# Exploring an antibody interface with a Roseibium sulfurtransferase

A lone phenylalanine stands out among the tyrosines, aliphatic side chains and charged residues of a largely helical site on the rhodanese-related sulfurtransferase from Roseibium. The binder facing it is an antibody Fv. Every structure here is a prediction, and every verdict on binding is computed from those structures rather than measured.

Target sequence: MIPRKDFQRINVQTARELASRDDVLIIDVRDVKAYKKQHIPEARNVSINNLAAILDSAPRDMPVLIYCYRGYASQDYARAFSDFRFQEVYSLDGGYDAWHQSEIEAQDLDAQDLTLKTMALV

Starting antibody: VH: QVQLVQSGAEVQKPGASVKVSCKASGYNFTKNPINWVRQATGQGLEWMGWMFPKIDKSGYAQKFQGRVTLTRNTSISTAYMELTSLRSEDTAVYYCATIEYIDEDDGLSTVYWGQGTLVTVSS VL: DIQLTQSPSSLSASVGDSVTITCRASQGIHKSLAWYQQRPGKVPEVLIYAADKLESGVPSRFSGSGSGTDFTLTISSLQPEDVATYYCQKPGIYRWTFGQGTRLEIK

Here is the predicted structure of the unmutated complex.
Amino acid sequence: MIPRKDFQRINVQTARELASRDDVLIIDVRDVKAYKKQHIPEARNVSINNLAAILDSAPRDMPVLIYCYRGYASQDYARAFSDFRFQEVYSLDGGYDAWHQSEIEAQDLDAQDLTLKTMALV
Amino acid sequence: QVQLVQSGAEVQKPGASVKVSCKASGYNFTKNPINWVRQATGQGLEWMGWMFPKIDKSGYAQKFQGRVTLTRNTSISTAYMELTSLRSEDTAVYYCATIEYIDEDDGLSTVYWGQGTLVTVSS
Amino acid sequence: DIQLTQSPSSLSASVGDSVTITCRASQGIHKSLAWYQQRPGKVPEVLIYAADKLESGVPSRFSGSGSGTDFTLTISSLQPEDVATYYCQKPGIYRWTFGQGTRLEIK
């Protein structure tokens, strides 16, 4: 019998490392409009309407990363995956807000670095 | 509006089984899981298990594992709870319940309850 | 599993008093907590949902607060009809947990 494993809460930096793998199921539990506007690459939009099908069909040893807007609702969904004996389940603290902010910060650092390199060439 | 209507009160002998029905209306029955809760006379509320109607899958609280079976019939939007090997301690009001999300941004929900079904186990 | 522990198990107070009941979760649940009132001989009824939101038709003397692990139900200006057992509950998609209850009596 496969044991139940508790899900883990992770920060955005750890989530970015996890999401860079090609064997991770990324789940966005925000509403459809938010998902269609912007989401983590390769994320699937999951709600109570399709949760059961995913819990039934997905491999139990596949790592699962779950996020919502701010990291609260995703924990409730993560408990469902743990109860269905998924062995590696994560909830993103700060949700998509934290993820998006980290993308903005990365873009700002790249812009600053390019500016400094341009100034050094002059 | 969400409504859960349960079957009527039952009297059973020790060792028998009971099956309580819970008919849902006012929402898509297969979308939301159904939870079952009981309350013995003078006691607290006790969660028994959950059922995902769409995939016919259930999970049970450890105390009830092996004695409770949760099922459903989607064509009539009805969930069932069967409890076997009844003892006097199983005398309780049994409830079905489901949820509705009211704030998806914060993941907040409220709960809709059936009216309860009294099951009395007496010799 | 999430466990909910209520305090106190019972209490006795006078009409007009302010009373407080607490609920502690074994791990953080944000604001995913409801409070129920069960009057003698009646079914449980929702008072508070989402930790601090008042259910429709519930008197404003009832209030809830807290997030994370520590939650409080407050009844200000206690009335005779508030004699009941009060429960906290962690709802969710499924797998619910209840506190053991707090019995409130009027002196």

Antibody residues are marked heavy or light and numbered sequentially along each chain, not by an antibody numbering scheme.

1. What happens when prolines enter both CDR3 loops, as heavy D105P/D106P and light I93P? Heavy D105 touches target Y69 near the like-charged D31, heavy D106 forms a salt bridge with target R70, and light I93 rests against target L51 and Y77. Predicted binding stays about the same, so the starting design stands. Neither heavy proline makes a lasting contact, while light P93 keeps its neighbours and adds target D76. Relief of charge repulsion may offset the lost salt bridge.

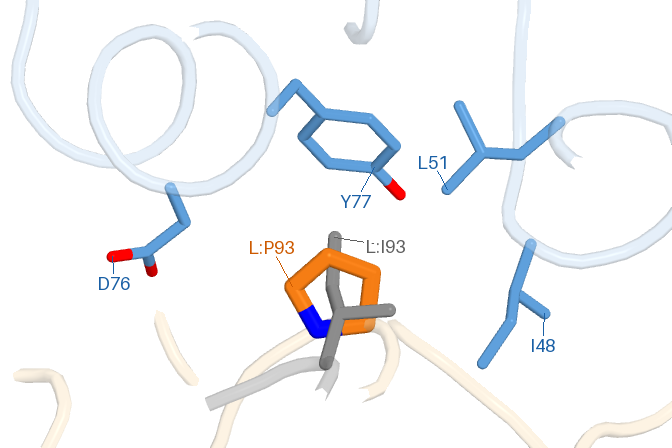
Light I93P, with the old side chain in gray, the new one in orange, and target I48, L51, D76 and Y77 in blue. Only one of the repeated predictions is pictured each time, with dashes for its possible hydrogen bonds; the text goes by what most predictions agree on, which may be fewer bonds.

2. How does a mutant with heavy K54E/G107F and light K90N fare? Heavy K54 has no stable partner, heavy G107 grazes target A73, and light K90 pairs with target D76 close to the positive R79. The mutant is predicted to bind far more tightly and becomes the best design so far. Heavy F107 lies against target Y72 and A73, heavy E54 brushes target A52 and A53, and light N90 makes no regular contact. The salt bridges from light 90 and heavy D106 disappear, as do the contacts of heavy K31 with target N49 and heavy F52 with target L51. Covering helix surface with a ring and removing a repulsion could outweigh these losses, but no single edit can be credited.

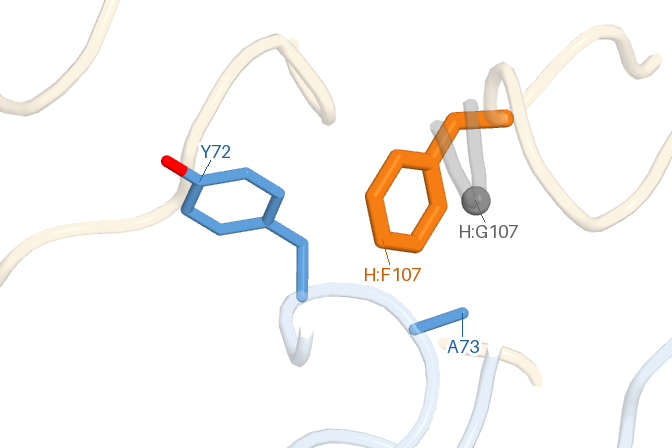
Heavy G107F beside target Y72 and A73.

3. What comes of heavy E104F with light I93T/R95L? Heavy E104 hydrogen bonds to target Y77, light I93 contacts target D76 and Y77, and light R95 forms a salt bridge with target D83. Together the edits are expected to reduce affinity, and they are dropped. Heavy F104 meets target D31 instead, light T93 retains only target Y77, and light L95 scarcely reaches target D83. Hydrophobic side chains cannot replace the hydrogen bond or salt bridge, which may be part of the cost.

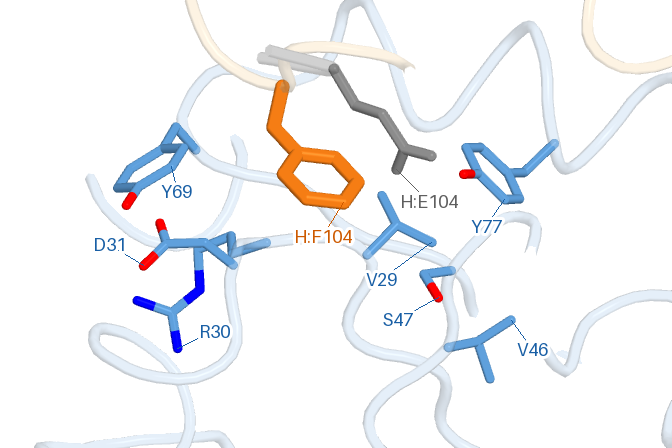
Heavy E104F among target residues including D31, Y69 and Y77.

4. What does light I93A do alone? This CDR-L3 isoleucine sits against target D76 and Y77, and its backbone hydrogen bonds to D76. The calculation disfavors the edit, so isoleucine stays. Alanine preserves the backbone bond but loses the packing, suggesting that the side chain's nonpolar bulk contributes in its own right.

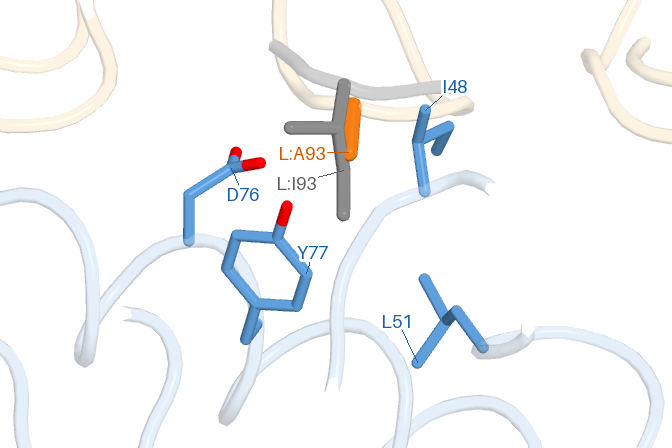
Light I93A with target I48, L51, D76 and Y77.

5. And what of light I93Y, which puts an aromatic ring where isoleucine meets target D76 and Y77? This mutant is predicted to bind much more weakly and is discarded. No reliable bound arrangement emerges, so its contacts cannot be read. The space plausibly suits a medium-sized nonpolar residue, such as isoleucine or proline, and cannot hold tyrosine.

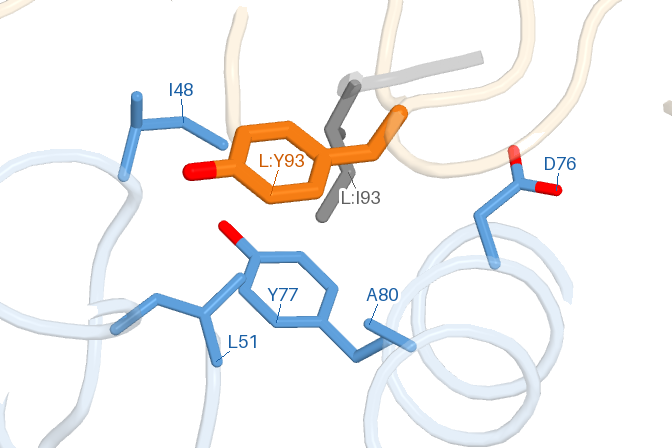
Light I93Y with target I48, L51, D76, Y77 and A80.

6. How does reversing a CDR-H2 charge with heavy E54R play out? The glutamate only skims target A52 and A53. The reversal is expected to hurt, and glutamate is retained. Arginine makes just a glancing contact with target A53. The position may disfavor positive charge, but such faint contacts do not explain the result.

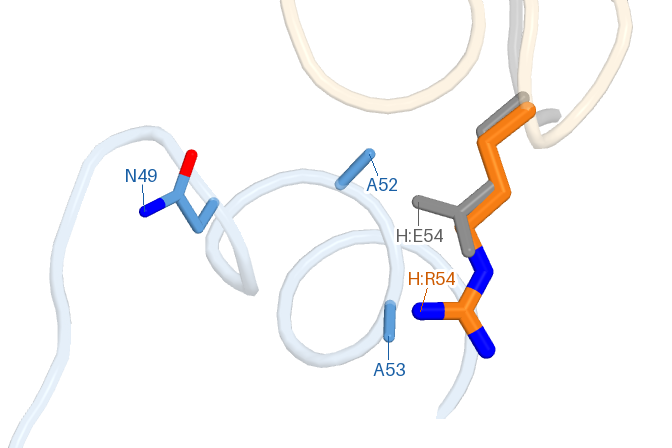
Heavy E54R near target N49, A52 and A53.

7. What follows from removing a hydroxyl with heavy Y101F? This CDR-H3 tyrosine lightly touches target D76. Computed affinity is essentially unchanged, and the edit is not kept. The phenylalanine settles against target I48, and heavy K31 regains target N49. The hydroxyl seems dispensable, and added contacts need not mean a better design.

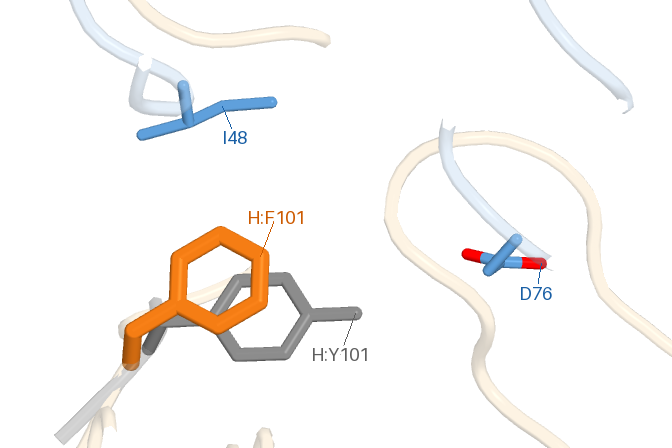
Heavy Y101F with target I48 and D76.

8. How is heavy D105Y received, where the CDR-H3 aspartate leans on Y69 in a target loop? It is predicted to bind more weakly, so aspartate remains. The tyrosine still touches target Y69, and heavy F107 gains target D76, leaving no clear cause in the contacts. Since proline was tolerated here alongside other edits, added bulk is a likelier problem than lost charge.

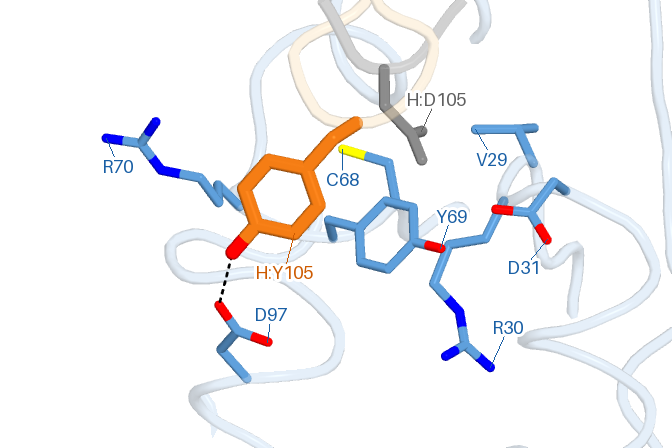
Heavy D105Y among target residues including D31, Y69 and R70.

9. What is the effect of heavy P33Y, at a CDR-H1 proline that rests on target I48? The edit is expected to reduce affinity and is set aside. Tyrosine keeps that contact, while heavy Y101 gains target I48 and heavy F107 gains target D76. However, heavy F52 parts from target L55 and F84, so the larger residue may disturb hydrophobic packing by the neighbouring loop.

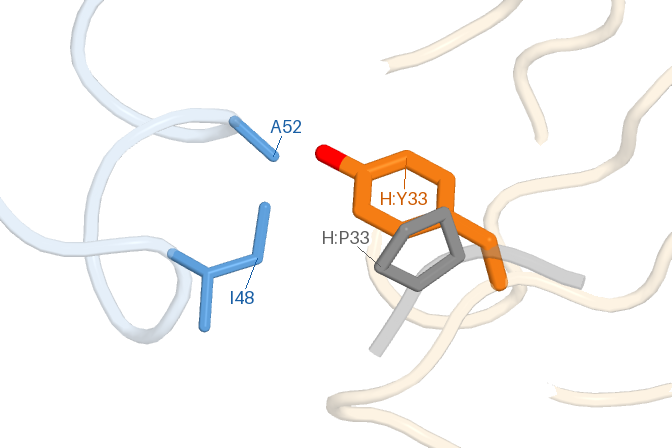
Heavy P33Y beside target I48 and A52.

10. What about exchanging isomers with heavy I55L? This CDR-H2 isoleucine spans target A52, D56 and F84. Leucine is disfavored by the calculation and is not adopted. It holds only target A52, while heavy F52 loses target L55 and F84. Heavy K57 trades target F84 for a salt bridge with D56. Isoleucine's branching probably supports the cluster around target F84, and the new ion pair apparently cannot compensate.

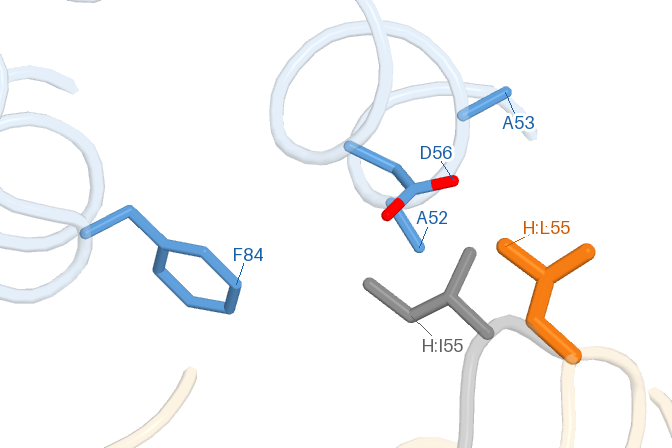
Heavy I55L with target A52, A53, D56 and F84.

11. Where does light Y94T lead? The CDR-L3 tyrosine lies against target A80 and D83 and hydrogen bonds to D83. The edit is expected to enhance affinity greatly, and this mutant becomes the best design so far. Threonine keeps both the contact with target A80 and the hydrogen bond. Heavy Y101 and light I93 now reach target I48, and heavy K31 meets target N49. A smaller hydroxyl-bearing residue may let both chains sit closer without giving up the polar interaction.

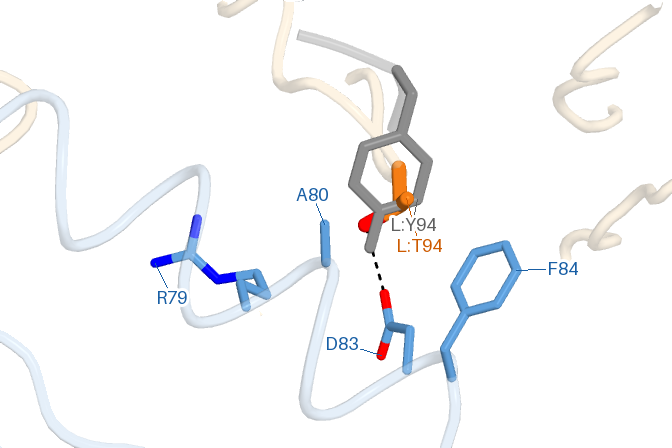
Light Y94T with target R79, A80, D83 and F84.

12. What happens when heavy F52N/Y101L/F107D replaces three rings? Heavy F52 contacts target A52 and F84, heavy Y101 touches target I48, and heavy F107 covers target A73 and D76. The calculation strongly disfavors the mutant, so the rings stay. Its modelled placement is too uncertain to assign contacts. Lost hydrophobic surface and a negative charge near target D76 are plausible causes, though the edits cannot be separated.

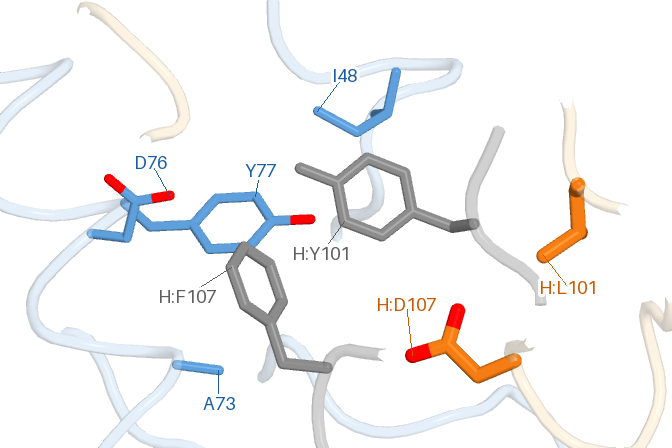
Heavy F107D and Y101L, overlaid on the earlier design's pose, with target I48, A73, D76 and Y77.

13. How does heavy P33N/E54D/I55F compare? Heavy P33 now just grazes target I48, heavy E54 skims target N49, A52 and A53, and heavy I55 contacts target A52, D56 and F84. The mutant is predicted to bind far more weakly and is rejected. Heavy N33 and D54 find no lasting partners, and heavy F55 touches only target A52 and A53. Heavy K57 gains a salt bridge to target D56, and heavy D105 a hydrogen bond to the backbone of target D31. As with leucine, losing the reach from heavy 55 to target F84 may matter, though the other edits could share the blame.

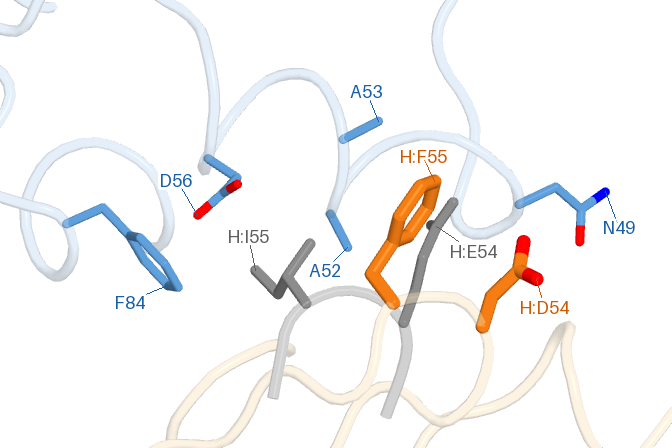
Heavy I55F and E54D with target N49, A52, A53, D56 and F84.

14. What does heavy K31F change, where a CDR-H1 lysine lies along target N49? It is expected neither to help nor to hurt, and lysine is kept. Phenylalanine makes the same contact, suggesting that a ring and lysine's long carbon chain serve about equally here.

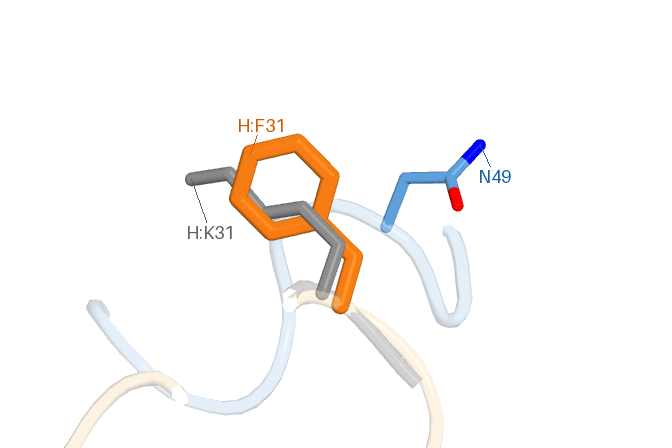
Heavy K31F beside target N49.

The best design overall is mutant 11, carrying heavy K54E/G107F and light K90N/Y94T. It is predicted to bind far more tightly than the start, with a confidently modelled interface.

Final antibody: VH: QVQLVQSGAEVQKPGASVKVSCKASGYNFTKNPINWVRQATGQGLEWMGWMFPEIDKSGYAQKFQGRVTLTRNTSISTAYMELTSLRSEDTAVYYCATIEYIDEDDFLSTVYWGQGTLVTVSS VL: DIQLTQSPSSLSASVGDSVTITCRASQGIHKSLAWYQQRPGKVPEVLIYAADKLESGVPSRFSGSGSGTDFTLTISSLQPEDVATYYCQNPGITRWTFGQGTRLEIK

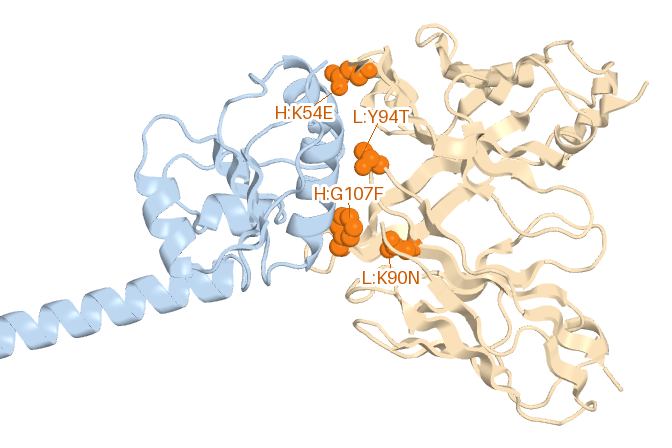
The final complex, with the target in pale blue, the antibody in pale orange, and side chains that differ from the start as orange spheres.

Against this target, the predictions favor closely fitted nonpolar packing supported by hydrogen bonds. Light 93 suits a medium-sized hydrophobic residue, with isoleucine nestling among target I48, L51, Y77 and A80 while its backbone bonds to D76. Light 94 favors a compact threonine that bonds to target D83. Heavy W50, F52, I55 and K57 gather around target F84, with isoleucine preferred at 55. Aromatic residues at heavy 101 and 107 cover target I48, A73 and D76, though the evidence for needing those rings comes from combined edits.

The calculations disfavor alanine or tyrosine at light 93, tyrosine at heavy 33 or 105, arginine at heavy 54, and stripping out the heavy chain's contacting rings together. They also favor keeping the packing around target F84 over trading it for a salt bridge.